# Side-chain preferences of a minibinder against Plesiomonas LolB

The starting design was a helical minibinder of 75 residues, modelled against the outer-membrane lipoprotein LolB from Plesiomonas.

Target sequence: MPKSIYLRLLPLTLVWLLSACVSTPTEPVGPAVSWSAHVQQLNDLSRFQARGTFAYLTPQRRQSARFFLQQKDAEHYQLLLLNPLGGTVLEISAAPGNITLKDNDGKTYQGVNADELVYRLTGMQIPVTNLRHWILGLPGDNDTYTLAGQRLATLQHVTPDGTWMMRYNSYDVNSNPVLPAAMELTQGDQRIKLKIDDWIL

Starting binder sequence: DKEFFKAFKQVLELVAFDLEDEPDPSWEEIKAAMKKRAVGFTDEETERMWEIYKKKAYEPNDFEKVIEYLDKAIQ

The predicted pose of the binder on its target:
Amino acid sequence: MPKSIYLRLLPLTLVWLLSACVSTPTEPVGPAVSWSAHVQQLNDLSRFQARGTFAYLTPQRRQSARFFLQQKDAEHYQLLLLNPLGGTVLEISAAPGNITLKDNDGKTYQGVNADELVYRLTGMQIPVTNLRHWILGLPGDNDTYTLAGQRLATLQHVTPDGTWMMRYNSYDVNSNPVLPAAMELTQGDQRIKLKIDDWIL
Amino acid sequence: DKEFFKAFKQVLELVAFDLEDEPDPSWEEIKAAMKKRAVGFTDEETERMWEIYKKKAYEPNDFEKVIEYLDKAIQ
Repeated sequence: MPKSIYLRLLPLTLVWLLSACVSTPTEPVGPAVSWSAHVQQLNDLSRFQARGTFAYLTPQRRQSARFFLQQKDAEHYQLLLLNPLGGTVLEISAAPGNITLKDNDGKTYQGVNADELVYRLTGMQIPVTNLRHWILGLPGDNDTYTLAGQRLATLQHVTPDGTWMMRYNSYDVNSNPVLPAAMELTQGDQRIKLKIDDWIL
Repeated sequence: DKEFFKAFKQVLELVAFDLEDEPDPSWEEIKAAMKKRAVGFTDEETERMWEIYKKKAYEPNDFEKVIEYLDKAIQ
């Protein structure tokens, strides 16, 4: 359906740019570059590291952990989930056609889909593949979104299983390009909260 | 002791992050949440963590005050 409710809101979104303060970050973000220039900078950002905290929240479950994400390039990344003592609880290593997951007992599991492996082993529905772009504030080709200050304010991703909605609650004013610091992702009654304490570019 | 206090601080940051939207958590809810997040702690370390938290917190969700205490103890 190319005439989704979000397509009908696009003209209204352009009008709202003149009054866009409802869901926006409260502080100016980094250098004043256009959205198109910022997207180009993000697309060129193939190598990065992020340290932070996530929480997976449902009415029946609250799970949180520290994480360390290291992306060498678009096809190679490693994600660690850490316990408070600094030990690795879960390690995901990704290469073309090969996703390896290692649990805290040292057992390894292999597959081609990181989201499926994470769900199988943890029971958490985490869209790891999309999150690698979304945490940069970079929408996918089929995502709809709103802007504040030339950066993402909200993002929506529709799948057959439901709709993911992202809110970008704050940005790291010290990074260049300016990158998100706090985000909340929802689908149905589940929420994933992300806080990135440290971007290394 | 510094490694224990650092791990304790991490436990509190995790609990605060996933409970920050709860308006009035009980002492029992905080205790349970801390125990769930204290992965790798011995039973003795878990009890020590709770005794310190209970002593330093005025309210069940007084994470910032206890974290400040831990920061000073880590230094």

Every structure and binding outcome reported here came from prediction, and none was measured.

Helix 1 of the binder lay across several target strands and a neighbouring loop. Binder residues A7, Q10 and V11 met that loop at target P84 and L85, while binder L14, F17 and D18 rested on the strands. Just beyond the helix, binder E20, D21 and E22 formed salt bridges with target K193, R191 and R62, respectively. Binder helix 2 reached the strands through R37, and the following loop placed V39 and F41 against target N83 and L85.

Each variant was compared with the working design, meaning the best design up to that point. Residues below belong to the binder unless marked as the target's.

## The helices against the target strands

The mutation F17→A, in helix 1, was predicted to weaken binding. The phenylalanine had lain against target T53, F54, A55, K193, L194 and K195, with a backbone hydrogen bond to target K193. With alanine, the binder could not be placed reliably on the target. A methyl group probably left too much of this surface uncovered, and F17 was retained.

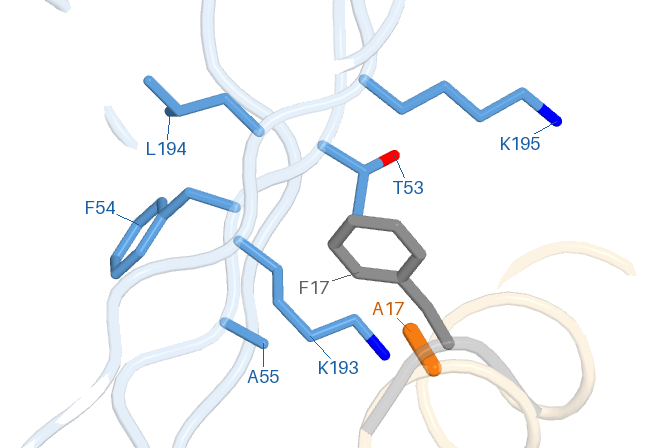
F17→A laid onto the earlier design's pose, with the old side chain in gray, the new one in orange and target T53, F54, A55, K193, L194 and K195 in blue. In every panel, a dashed line is a polar contact in that particular model; a bond that most other predictions lack is treated as absent in the text.

For R37→N, in helix 2, the computed result was tighter binding. Arginine had donated hydrogen bonds to target S64 and the backbone of target R62, whereas asparagine only grazed target S64 and P84. Q10 also lost its contact with target R66. These losses did not explain the improvement, although removing a positive charge near target R62 may have helped. The variant became the working design.

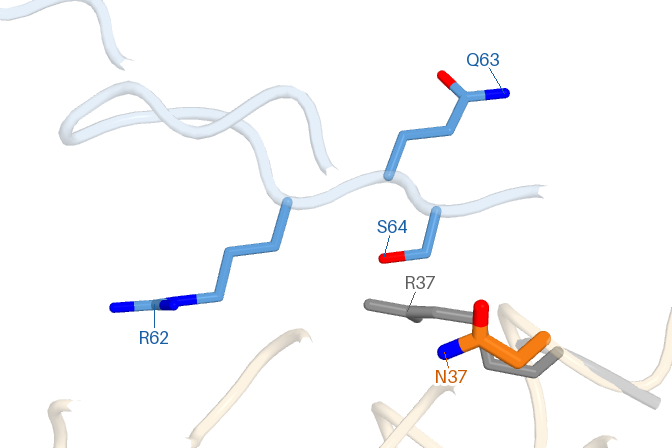
R37→N with target R62, Q63 and S64.

F17→L was a predicted loss for binding. Leucine reached the same target residues as phenylalanine had in the working design: T53, F54, A55, K193 and K195. However, the backbone hydrogen bond to target K193 disappeared and E22 no longer leaned on target R62, while L14 gained a contact with target T53. A branched aliphatic group probably covered this patch less fully than a flat ring. The mutation was discarded.

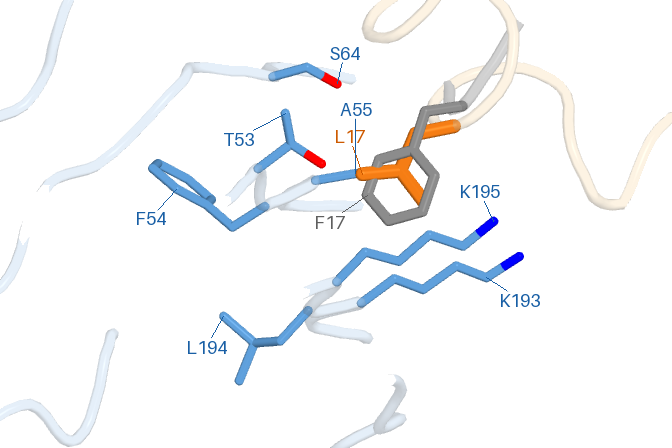
F17→L with target T53, F54, A55, S64, K193, L194 and K195.

As a variant of the working design, F17→D was modelled as a far weaker binder and was rejected. No dependable binding arrangement emerged to compare with the ring's contacts. Aspartate is short and costly to strip of water, so it probably could not replace a broad nonpolar surface, even with target K193 and K195 nearby to offer an opposite charge.

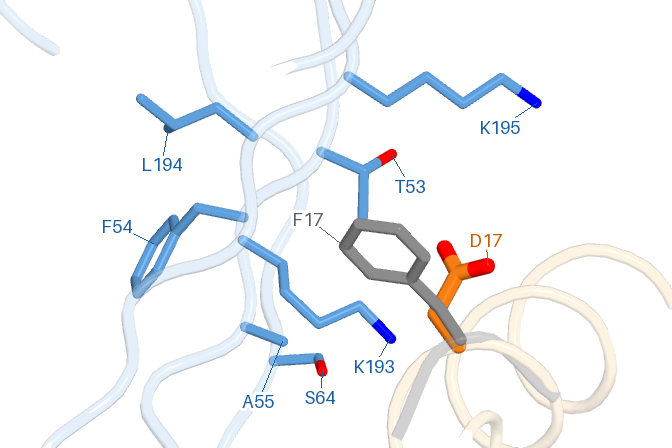
F17→D laid onto the earlier design's pose, with target T53, F54, A55, S64, K193, L194 and K195.

Q10→E, in helix 1, came out ahead in predicted binding. Glutamate kept the glutamine's contact with target P84 and added a salt bridge to target R66. E13, about a helical turn away, also paired with that arginine. Because glutamine and glutamate are nearly the same size, the gain was plausibly due to charge. E10 was carried forward.

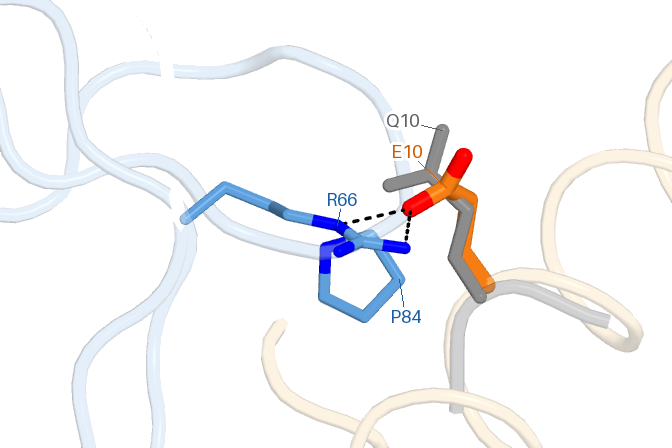
Q10→E with target R66 and P84.

The calculation for D18→I, near the end of helix 1, gave much tighter binding. Aspartate had made a hydrogen bond to target S64 and a backbone hydrogen bond to target R62. Isoleucine instead nestled against target L57, R62, Q63 and S64. Around it, E20 settled against target K193, E29 formed a salt bridge with target R62, and N37 hydrogen-bonded to that arginine's backbone.

Despite its polar surroundings, this site apparently suited a hydrophobic group, which could cover target L57 and the nonpolar portions of its neighbours without the cost of burying a charge. I18 joined N37 and E10 in the working design.

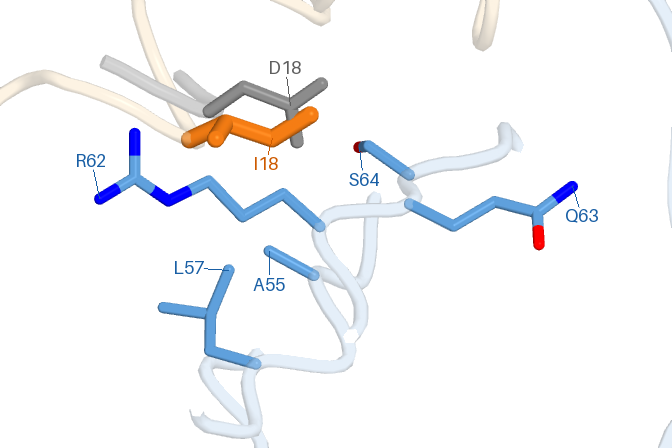
D18→I with target A55, L57, R62, Q63 and S64.

## Helix 2 and the surroundings of target R62 and R66

A32→E, in helix 2, was binding-neutral in the prediction. Neither alanine nor glutamate held a persistent contact with the target. K36 was no longer close to the like-charged target R61, but this brought no evident benefit, and the mutation was not adopted.

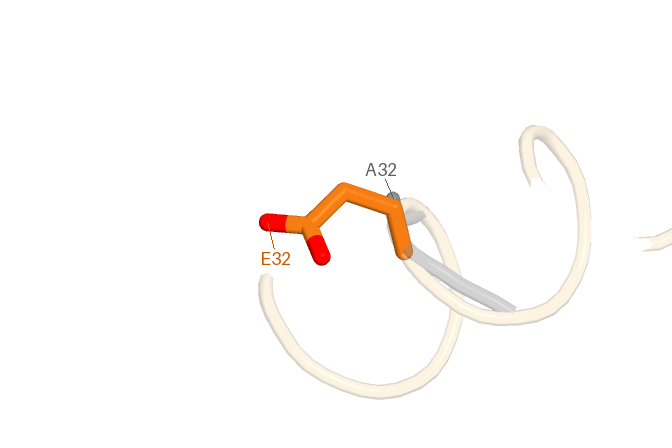
A32→E, with no target residue close enough to be drawn.

Relative to the working design, E10→G was expected to bind more weakly. Glycine gave up the salt bridge to target R66 and the close fit against target P84, leaving only marginal contact with either. This supported a role for the carboxylate, although glycine may also have made helix 1 less stable. E10 stayed.

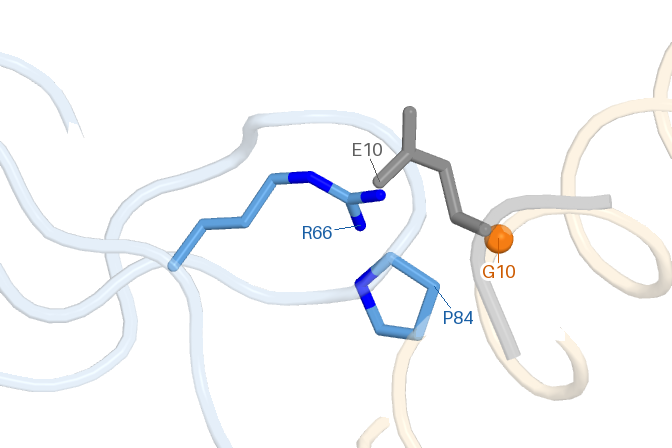
E10→G with target R66 and P84.

The combination A7→G + L14→R + F41→Y fell far behind in predicted binding. In helix 1, G7 lost the alanine's contact with target L85 and only brushed target P84. L14 had rested on target S64, A65 and R66, whereas R14 lay against target S64, A65, N83 and P84 and hydrogen-bonded to the backbone of target S64, L82 and N83. In the loop, Y41 preserved the contact with target L85, and elsewhere E10 came to rest against target R66.

The added hydrogen bonds did not rescue the variant. A partly buried positive charge near target R66 and a glycine within the helix were both plausible costs, but no mutation was isolated as the cause. All three were dropped.

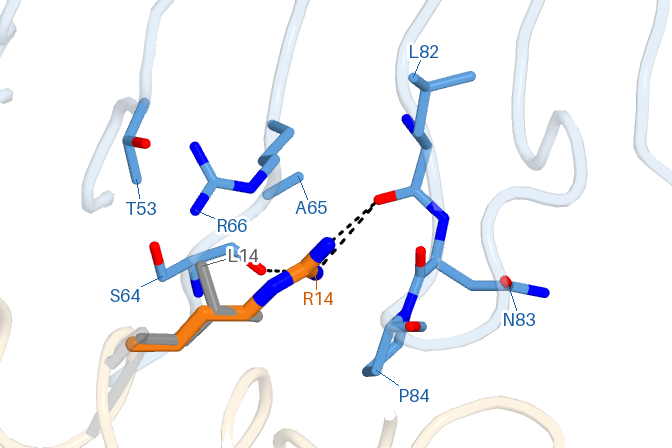
L14→R with target T53, S64, A65, R66, L82, N83 and P84.

Tighter binding was computed for L12→V + A32→E + A33→V. Position 12, in helix 1, had no lasting target contact before or after. In helix 2, where neither alanine had engaged the target, E32 now formed a salt bridge with target R62 and V33 lightly touched it. E29 gained close contact with that arginine as L19 lost it, and K36 no longer sat near target R61.

The new salt bridge suited this basic patch, but A32→E alone had been neutral. The valines may have helped position the glutamate or contributed independently, so the gain could be assigned only to the set. All three entered the working design.

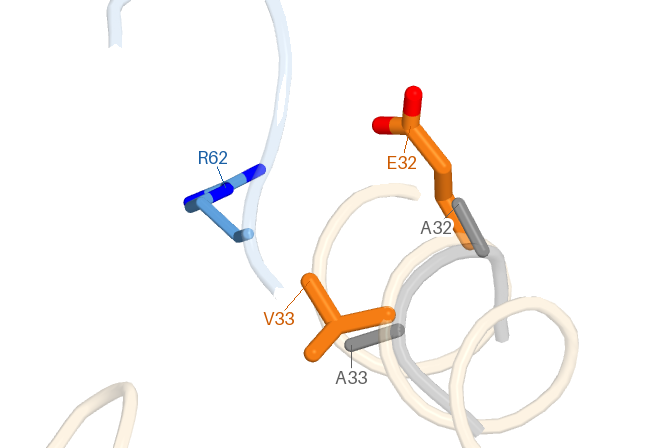
A32→E + A33→V with target R62.

## The end of helix 1 and the acidic loop

F17→L, tested in this newer background, was a loss for modelled binding. Leucine kept most of the ring's partners but did not reach target L194, and L14 lost contact with target R66. This time the backbone hydrogen bond to target K193 survived, which suggested that side-chain size and shape better explained the two leucine results. F17 was again retained.

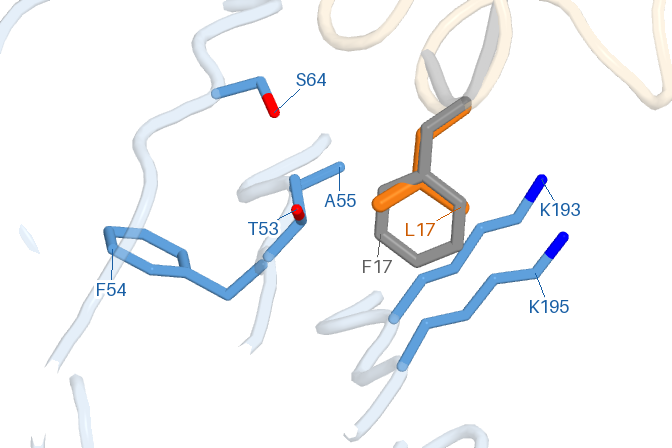
F17→L, with the old binder laid onto the new pose, beside target T53, F54, A55, S64, K193 and K195.

The variant E22→D, in the loop after helix 1, was predicted to bind about as well as the working design. The shorter side chain lost its salt bridge to target R62 and kept only a glancing contact. With E29 and E32 also paired to that arginine, the bridge may have been dispensable. The working design kept E22.

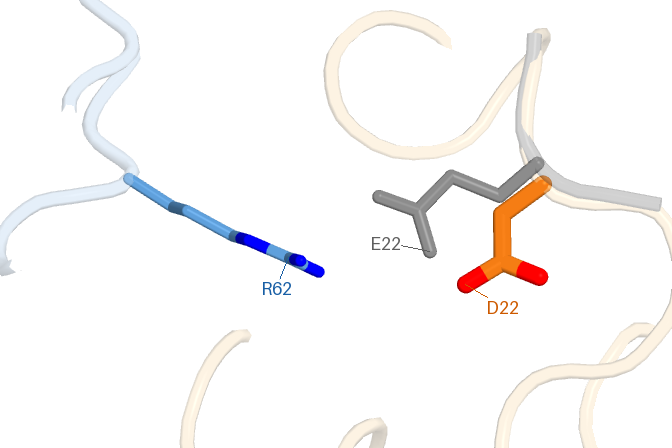
E22→D with target R62.

## Around the target loop and along the binder helices

A7→F + G40→V + F41→M fared much worse in predicted binding. F7 extended the alanine's contact with target L85 to include target P84. In the binder loop, G40 had skimmed target L85, whereas V40 pressed against target N83, which V39 ceased to contact. M41 lost even the faint contacts of F41 with target P84 and L85. Extra bulk at position 7 or the loss of a flexible loop glycine could have disturbed the fit, but their effects were not separated. The set was rejected.

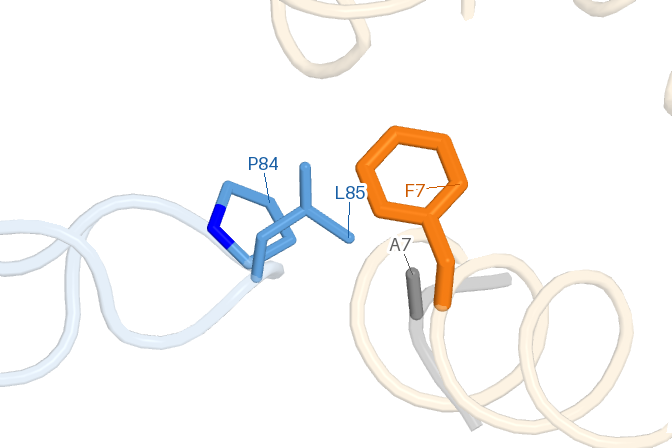
A7→F with target P84 and L85.

For K31→Y, in helix 2, computed binding was essentially unaltered. Neither side chain engaged the target consistently, which probably explained why exchanging a charge for an aromatic ring mattered so little. The mutation was not kept.

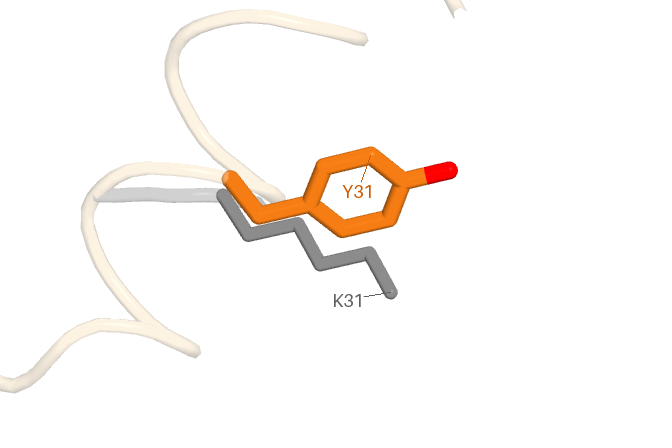
K31→Y, with no target residue near enough to be shown.

A7→S, in helix 1, was predicted to be neutral for binding. Alanine had sat against target L85, while serine made only slight contact with target P84 and L85. The position appeared to tolerate a small polar group and a looser fit. A7 remained.

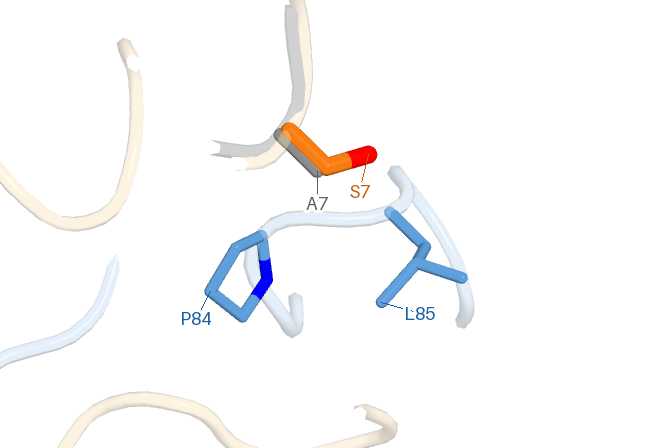
A7→S with target P84 and L85.

As a variant of the working design, the loop mutation F41→I gave a comparably effective binder in the model. Isoleucine fitted against target P84 and L85, which phenylalanine had only brushed, while L14 lost contact with target R66. These changes may have offset each other, or both may have been minor. F41 was retained.

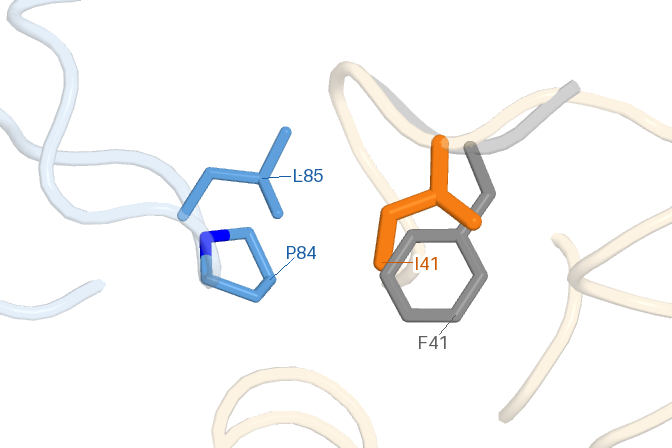
F41→I with target P84 and L85.

T46→V, in helix 3, came out about level in predicted binding. Neither threonine nor the similarly shaped valine made a sustained target contact. F41 settled against target P84 without apparent benefit, and the working design was unchanged.

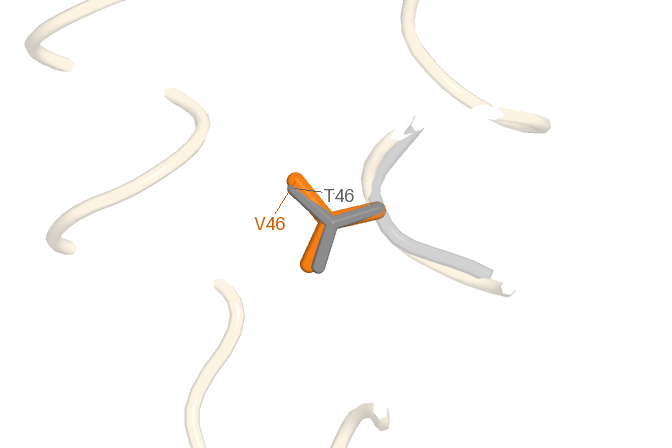
T46→V, with no target residue close enough to appear.

## The resulting interface

The best design overall carried Q10→E + L12→V + D18→I + A32→E + A33→V + R37→N. It was predicted to bind far better than the starting design, and its interface was modelled with confidence.

Final binder sequence: DKEFFKAFKEVVELVAFILEDEPDPSWEEIKEVMKKNAVGFTDEETERMWEIYKKKAYEPNDFEKVIEYLDKAIQ

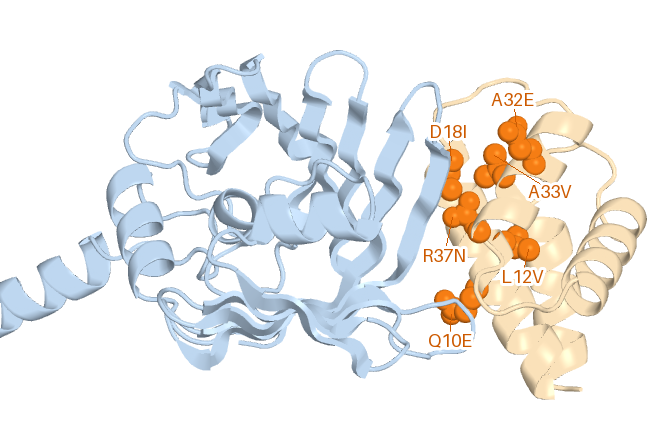
The whole final complex, with the target in pale blue, the binder in pale orange and the side chains that differ from the start as orange spheres.

The predictions favored a hydrophobic face on helix 1, laid across the target strands. Position 17 did best with phenylalanine, spanning target T53 to A55 and K193 to K195, and alanine, leucine and aspartate all fell short of it. Position 18 strongly preferred isoleucine to aspartate beside target L57. L14 completed this face, although it was changed only in combination.

Around that core, the predictions favored acidic side chains facing the target's basic ones. The clearest case was E10, which shared target R66 with E13. E20 and D21 paired with the target's K193 and R191 patch but were never varied. E22, E29 and E32 surrounded target R62, where the bridge from E22 appeared expendable. Nearby, position 37 did better with neutral asparagine than with arginine.

At the target loop from N83 to L85, the predictions tolerated serine at position 7 or isoleucine at position 41 but rewarded neither, and single mutations at the noncontacting positions 31 and 46 made little difference. They argued against shrinking or charging position 17 and against glycine at position 10. Less certainly, because the evidence came from combined mutations, they also disfavored arginine at position 14, glycine or a bulky ring at position 7, and replacement of the loop glycine at position 40.